Client: What surface of the target does this nanobody cover?

Consultant: It covers a largely helical face of a HEAT repeat protein from Methanobrevibacter, where aromatic and other hydrophobic side chains lie among acidic and basic ones. All the structures and binding outcomes here are computational estimates, and none has been measured.

Client: Here is the target sequence: MKLSELFKGSSDFEEKSKEVDCIADLDILKEIAKSDPDYRIRMKAVMRISDDPFLNDIVLNDSNRNVKIAALDNLTNQKYLEGIAKSHPNSHVRIYAIDKIEDESVLNYIAENDSNRSVKDAALKKIKKIM

And here is the starting nanobody: EVQLVESGGGLVQPGRSLTLSCAASGFIDIPNTVGWYRQAPGKQRELVAAIRARRTLYADSVKGRFTISRDNAKNSIYLQMNSLRPEDTALYYCALRRGNLGDVDEDSVDYWGQGTQVTVSS

Folding the sequences together gives this model.
């Protein structure tokens, strides 16, 4: 018996997933994004939100890495992205944010000052792409 | 486990249009980039288009002619190909990867489709 046939959770996810896809009210989507116990549902809601202060809060506070990255995917405000790239405690999150940074001076600062070599290398790589 | 199944390929005359579809089965619970790659006879497989969230990336050779889109509700990815040229003849693959939009190297692809043939000739 396949795992998917044994667990009715996939059908519960499928129903909630369809419900989320039909929601147009941003306040409802934001409530789902913050509070649904299933990270896959939070992730789907986040993917439909473009409110940068809200997305920044998700990057800082959600317990799930995939939900954080989904929020980063939709973040466009450079001030938030720069803050995340400089200061987020998780180096993988900092590396991801660096790919979206436009300001070369911020990238130089990160390349010179970050404690993590992979983060510094990511900043240097991004500088080359801008040039 | 994710499976990708392409469809919509065929034989068309130059200047015509085709829409390729890629249906994904299984659950995708990670942020991901999906894209279309193509391989012409005797050539290396190359990126055609990729989409992640609201960002897209296109090969220079297809900009303005091809449009990638994604329907998350149907778990499907599309490539609209307009103004087709003989040089677009190739086997077209749907691909899913966990990396960023700019990580176009096919070594970063986690899942490949089997491919659908597009042939553009008179």
């Amino acid at each position: 018996m396949k795992l998917s046939e044994l667990f009715k959770g996939s059908s519960d996810f499928e129903e909630k997933s369809k419900e989320v896809d039909c929601i147009a009210d941003l306040d409802i989507l934001k409530e789902i994004a913050k509070s649904d116990p299933d990270y896959r549902i939070r992730m789907k809601a986040v993917m439909r939100i473009s409110d940068d202060p809200f997305l920044n809060d998700i990057v800082l506070n959600d317990s799930n890495r995939n939900v954080k990255i989904a929020a980063l995917d939709n973040l466009t405000n450079q001030k938030y992205l720069e803050g995340i790239a400089k200061s987020h405690p998780n180096s993988h999150v900092r590396i991801y944010a660096i790919d979206k940074i436009e300001d070369e001076s911020v990238l130089n600062y990160i390349a010179e000052n970050d404690s993590n070599r992979s983060v510094k290398d990511a900043a240097l790589k991004k500088i080359k792409k801008i040039m | 486990e994710v499976q990708l199944v392409e469809s919509g390929g065929g034989l068309v005359q130059p200047g015509r249009s085709l829409t390729l579809s890629c249906a994904a089965s299984g659950f995708i619970d990670i942020p991901n980039t999906v894209g279309w790659y193509r391989q012409a006879p005797g050539k290396q497989r190359e990126l055609v288009a990729a989409i992640r969230a609201r960002r897209t990336l296109y090969a220079d050779s297809v900009k303005g002619r091809f449009t990638i889109s994604r329907d998350n509700a149907k778990n499907s990815i599309y490539l609209q190909m307009n103004s087709l040229r003989p040089e677009d003849t190739a086997l077209y693959y749907c691909a899913l990867r966990r990396g960023n939009l700019g990580d176009v190297d096919e070594d970063s692809v986690d899942y490949w489709g089997q491919g659908t043939q597009v042939t553009v000739s008179s």

How do they fit together?

Consultant: I number each chain sequentially, without an antibody numbering scheme. In the binder's CDR1 loop, Phe27, Asp29, Ile30 and Pro31 cover a patch that includes target Phe13, Tyr39, Met43 and Asn66. CDR2 meets target Asp73, Asp99 and Lys100, while CDR3 reaches target Tyr96. Each trial changes the best design so far, which I call the reference, and is judged against it.

Client: Start with R52L. Frankly, is it bad news for binding?

Consultant: Yes, predicted binding suffers badly. Arg52, in the binder's CDR2, lies against target Asp73 and forms a salt bridge with it. Leucine offers that carboxylate only hydrocarbon, and the variant has no reliable placement on the target. Losing the charge pair is the likely cause.

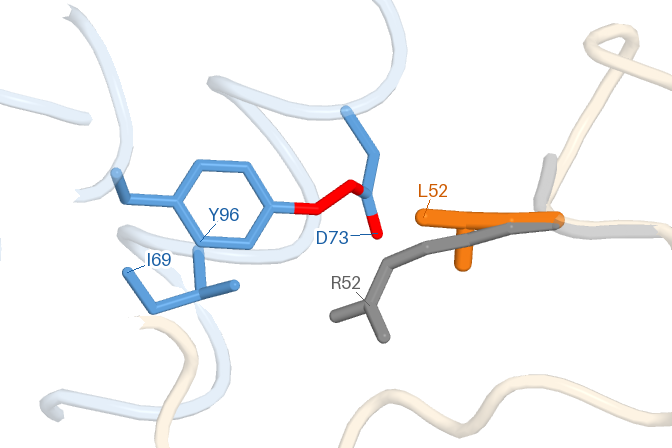
R52L overlaid on the reference pose, with the old side chain gray, the new one orange, and target Ile69, Asp73 and Tyr96 blue. Dashes in these pictures mark polar contacts in a single prediction; the text counts only contacts that most of the models share.

Client: Is binding impaired by R52N?

Consultant: Yes, severely, in the prediction. Asparagine can form hydrogen bonds, but it is neutral and much shorter than arginine, and no convincing complex emerges. Polarity alone apparently cannot replace the salt bridge to target Asp73.

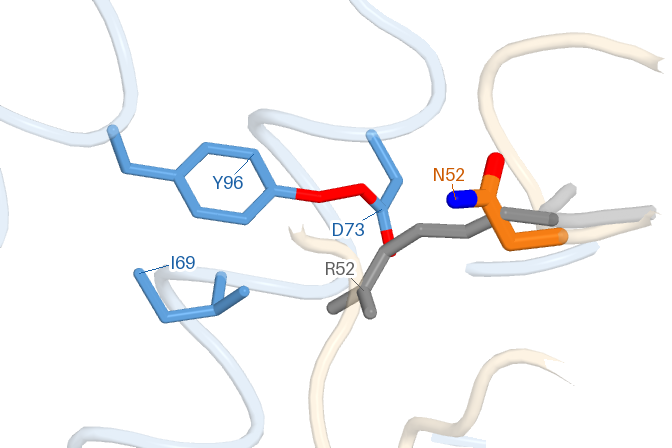
R52N overlaid on the reference pose, beside target Ile69, Asp73 and Tyr96.

Client: Tell me what F27D does to affinity for the target.

Consultant: It lowers predicted affinity. Phe27, in the binder's CDR1, rests against target Phe13 and Arg40. Aspartate could in principle pair with that arginine, but the variant's position is too uncertain to show it. The broad aromatic ring probably suits those neighbors better than a small charged group does.

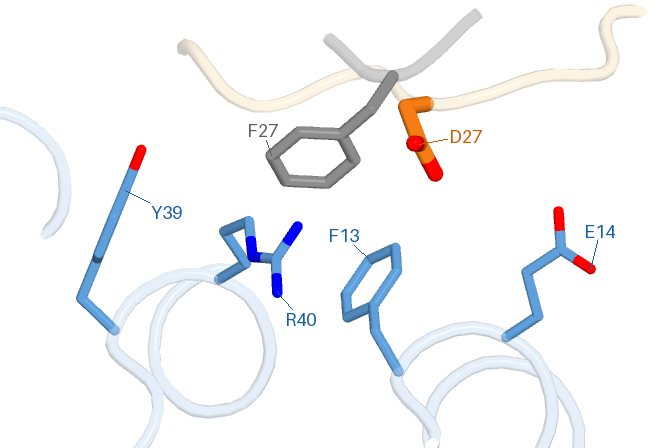
F27D with target Phe13, Glu14, Tyr39 and Arg40.

Client: Describe the change in predicted affinity resulting from R52P.

Consultant: Predicted affinity falls steeply, and the binder has no clear docking position. Proline removes the charge facing target Asp73. It may also distort the backbone, though the other replacements suggest that losing arginine is damaging enough.

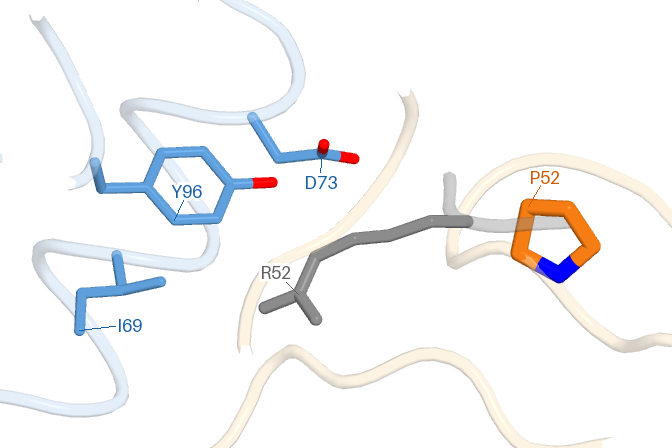
R52P near target Ile69, Asp73 and Tyr96.

Client: Would I30F be a step backward for this binder?

Consultant: Yes, predicted binding worsens greatly. Ile30, in the binder's CDR1, leans on target Asn66. The larger phenylalanine may be hard to accommodate in this reference, but without a trustworthy model of the complex, that is only a guess.

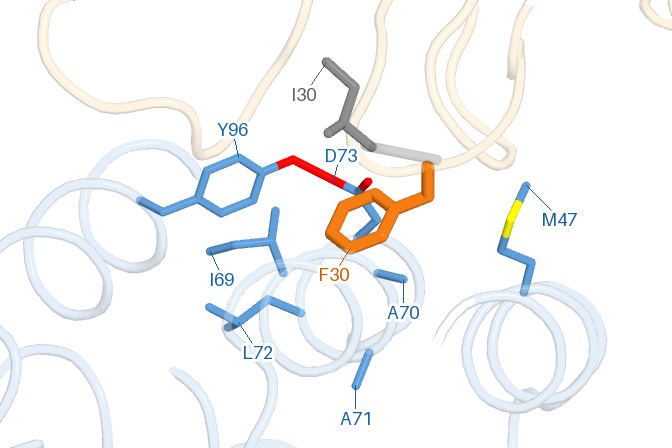
I30F overlaid on the reference pose, with target residues including Met47, Ile69, Asp73 and Tyr96.

Client: Is R52I bad news for binding?

Consultant: Yes, computed binding suffers heavily. Like leucine, isoleucine cannot form a salt bridge with target Asp73, and the bound arrangement is again uncertain. A different hydrophobic shape does not seem to help.

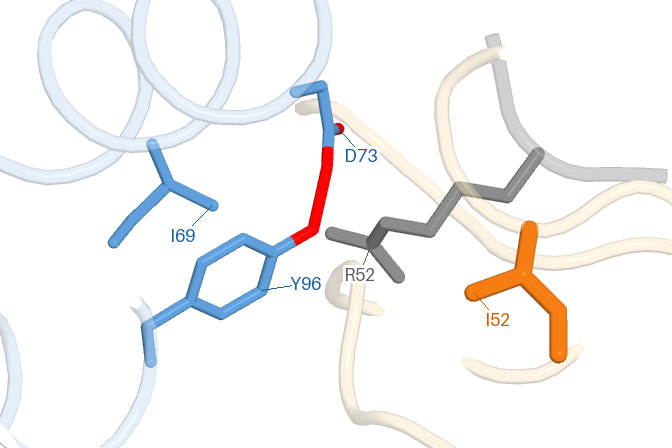
R52I overlaid on the reference pose, near target Ile69, Asp73 and Tyr96.

Client: Does R52H impair binding?

Consultant: Yes, it is predicted to be greatly impaired, with no dependable fit. Histidine is shorter than arginine and mostly uncharged at neutral pH, so it probably makes a poor partner for target Asp73. The starting design is still the reference.

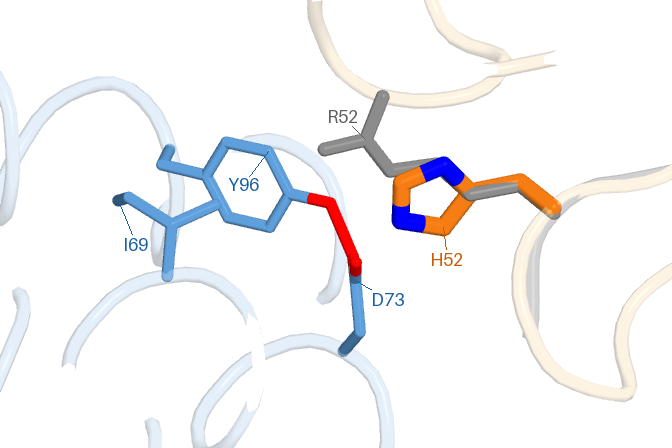
R52H overlaid on the reference pose, with target Ile69, Asp73 and Tyr96.

Client: What does G102S do to affinity?

Consultant: It raises predicted affinity. Gly102, in the binder's CDR3, has no consistent contact with the target, whereas serine hydrogen-bonds to target Asp99 and sits against target Lys129. Elsewhere, binder Arg55 gains a hydrogen bond to the backbone of target Asp99, and binder Arg98 gains a backbone hydrogen bond with target Tyr96. Serine adds a hydroxyl and is less flexible than glycine, so it may both anchor and steady the loop. G102S joins the reference.

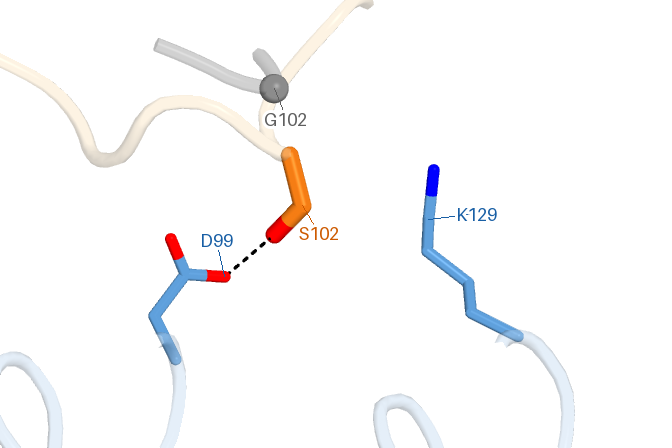
G102S with target Asp99 and Lys129.

Client: How does predicted affinity respond to P31I?

Consultant: It falls sharply. Pro31, in the binder's CDR1, nestles among target Met43, Asn66, Ile69 and Ala70. Isoleucine is hydrophobic too, yet the variant cannot be placed with confidence. That suggests the patch favors proline's compact ring, the backbone shape it imposes, or both.

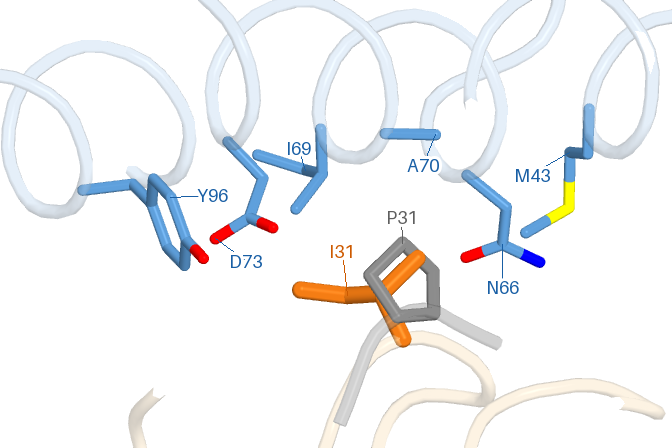
P31I among target residues including Met43, Asn66, Ile69 and Ala70.

Client: Would N100S be a step backward?

Consultant: Yes, modelled binding worsens. In the reference, Asn100 of the binder's CDR3 lies against target Tyr96 and Asp99. Serine only grazes that aspartate, and the backbone hydrogen bond between binder Arg98 and target Tyr96 disappears. Serine is probably too small to support this part of the loop.

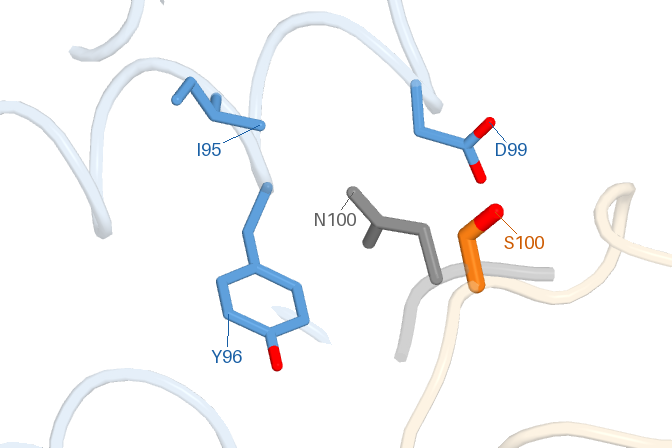
N100S beside target Ile95, Tyr96 and Asp99.

Client: Give it to me straight: is R55D bad news?

Consultant: Yes, predicted binding takes a heavy loss. Arg55, in the binder's CDR2, forms a salt bridge with target Asp99, hydrogen-bonds to its backbone and touches target Lys100. Target Lys126 is also close, so an acid might look attractive, but no credible complex results. Aspartate gives up the salt bridge and probably repels its former partner.

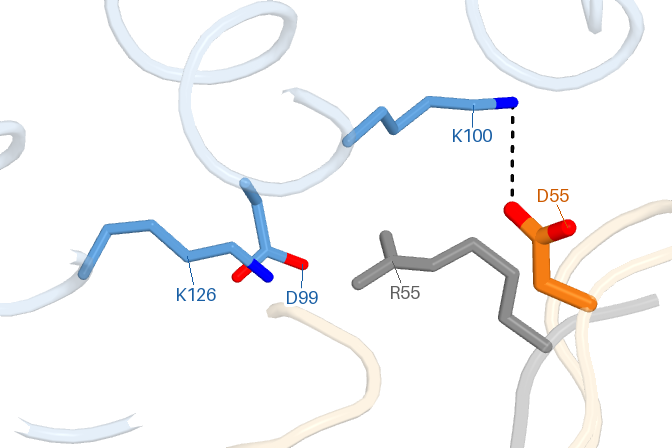
R55D with target Asp99, Lys100 and Lys126.

Client: Is binding impaired by R55N?

Consultant: Yes, it is computed to be far weaker, and the binder's placement is unresolved. Neutral asparagine would avoid charge repulsion with both target Asp99 and Lys126. That it still fares so poorly suggests arginine's reach and salt bridge outweigh the cost of a nearby positive charge.

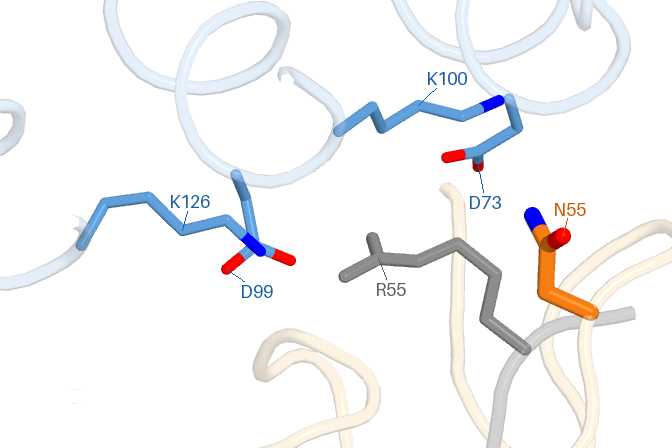
R55N with target Asp73, Asp99, Lys100 and Lys126.

Client: Tell me what N100T does to affinity.

Consultant: It raises the expected affinity. Threonine contacts target Tyr96 and Asp99 just as asparagine does, so the contacts alone do not explain the gain. Its branched side chain, with a methyl group that serine lacks, may fit more snugly or restrain the loop. The reference now carries G102S and N100T.

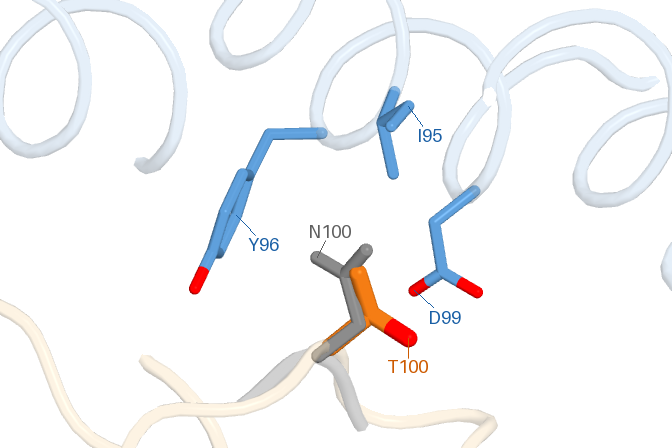
N100T beside target Ile95, Tyr96 and Asp99.

Client: Describe what happens to predicted affinity with P31L.

Consultant: It drops a long way. The seat that binder Pro31 has on target Met43, Asn66, Ile69 and Ala70 gives way to an uncertain arrangement. With leucine faring like isoleucine, extra hydrophobic bulk seems no substitute for proline's shape.

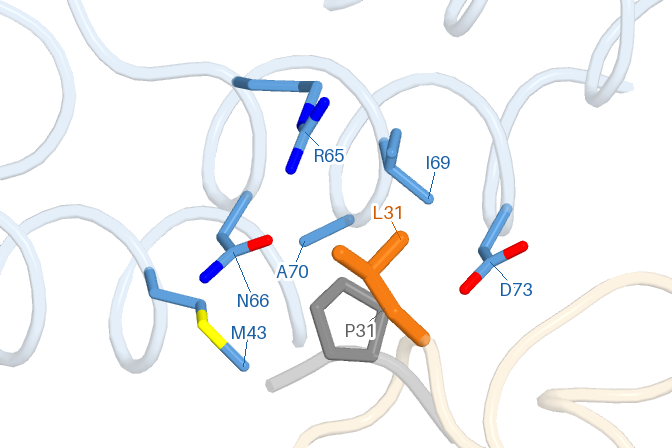
P31L overlaid on the reference pose, with target residues including Met43, Asn66, Ile69 and Ala70.

Client: Would T100K set this binder back?

Consultant: Yes, predicted binding becomes far worse. Binder Thr100 rests on target Tyr96 and Asp99, while lysine merely brushes the aspartate despite its opposite charge. Binder Arg55 loses its hydrogen bond to the backbone of target Asp99, and binder Arg98 loses its backbone hydrogen bond with target Tyr96. CDR2 picks up contacts with target Asn74, Thr76 and Tyr96, and binder Arg55 is no longer close to target Lys126, but these shifts do not compensate. The long side chain probably disturbs how both loops sit.

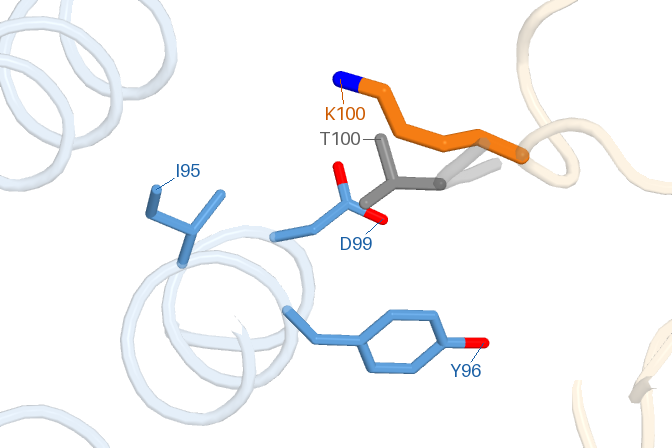
T100K near target Ile95, Tyr96 and Asp99.

Client: Is R54Y bad news for binding?

Consultant: Yes, modelled binding suffers greatly, and no well-defined complex appears. Arg54, in the binder's CDR2, only skims target Asn74, so its contacts do not explain such a large loss. Its charge may help at a distance, or the tyrosine ring may fit poorly.

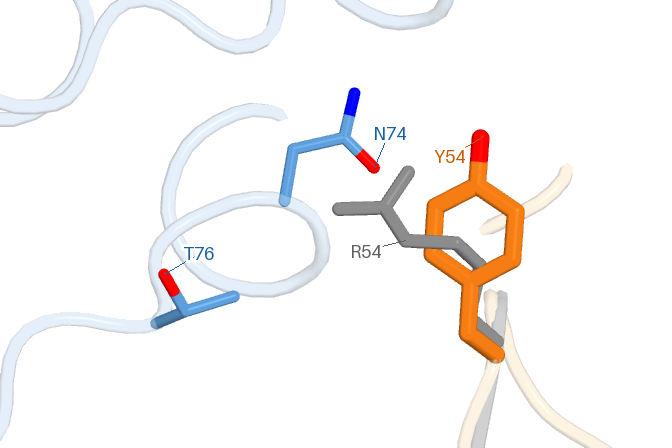
R54Y overlaid on the reference pose, beside target Asn74 and Thr76.

Client: Is binding impaired by I30F on the present reference?

Consultant: Not at all; predicted binding is enhanced. Binder Ile30 now makes only glancing contact with target Met43 and Asn66, and phenylalanine does the same, so the contacts offer no explanation. This change is very harmful in the starting design, which lacks G102S and N100T. Those may secure the binder well enough to accommodate the ring, though neither can be singled out. I30F joins the reference.

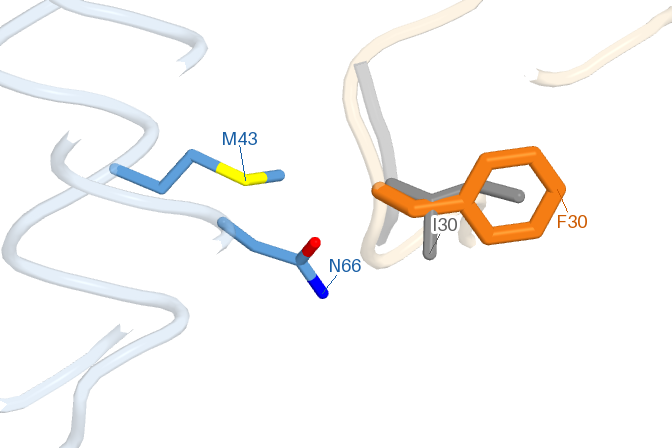
I30F with target Met43 and Asn66.

Client: What does V104T do to affinity?

Consultant: It leaves predicted affinity about the same. Neither valine nor the similarly shaped threonine keeps up a contact with the target from this position in the binder's CDR3, which probably explains the indifference. The reference keeps Val104.

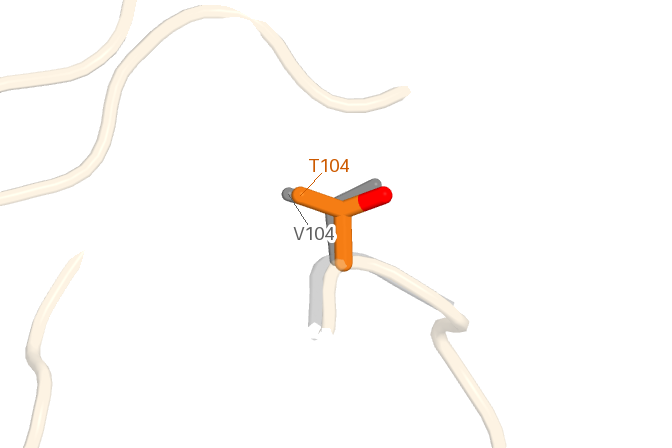
V104T, with no target residue close enough to be drawn.

Client: Which design ranks best overall?

Consultant: The one carrying I30F, N100T and G102S. It has a confidently modelled interface and is predicted to bind far better than the start.

Its sequence is: EVQLVESGGGLVQPGRSLTLSCAASGFIDFPNTVGWYRQAPGKQRELVAAIRARRTLYADSVKGRFTISRDNAKNSIYLQMNSLRPEDTALYYCALRRGTLSDVDEDSVDYWGQGTQVTVSS

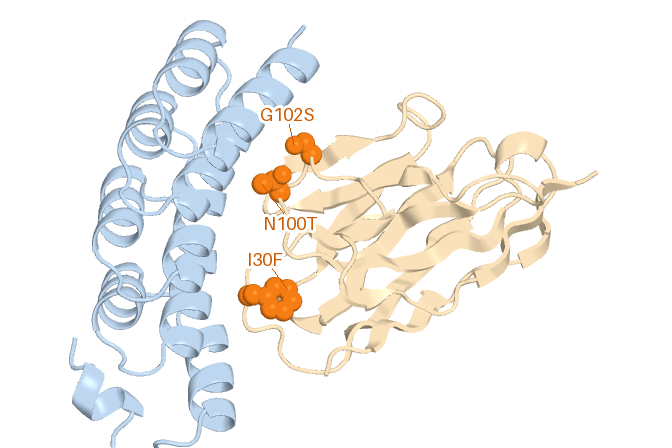
The whole final complex, with the target pale blue, the binder pale orange, and the side chains that differ from the start as orange spheres.

Client: So what does this target want from a binder?

Consultant: The predictions favor long, positive side chains facing its aspartates, with binder Arg52 paired to target Asp73 and binder Arg55 to target Asp99. In the binder's CDR1, they favor aromatic Phe27 against target Phe13, Arg40 and Lys44, and compact Pro31 against target Met43, Asn66, Ile69 and Ala70. Binder Asp29 also hydrogen-bonds to target Tyr39, though no trial tests it.

In CDR3, they favor small polar side chains of a particular fit: binder Thr100 against target Tyr96 and Asp99, and binder Ser102, which in the final model hydrogen-bonds to target Asp99 and Lys129. Binder Phe30 is favored with those two present and disfavored in the starting design, so a change's value can depend on the rest of the sequence.

On the binder, the predictions argue against removing the arginine at 52 or 55, or putting aspartate at 27, a larger aliphatic residue at 31, tyrosine at 54, or serine or lysine at 100. Matching charge appears to pay only where the side chain also fits.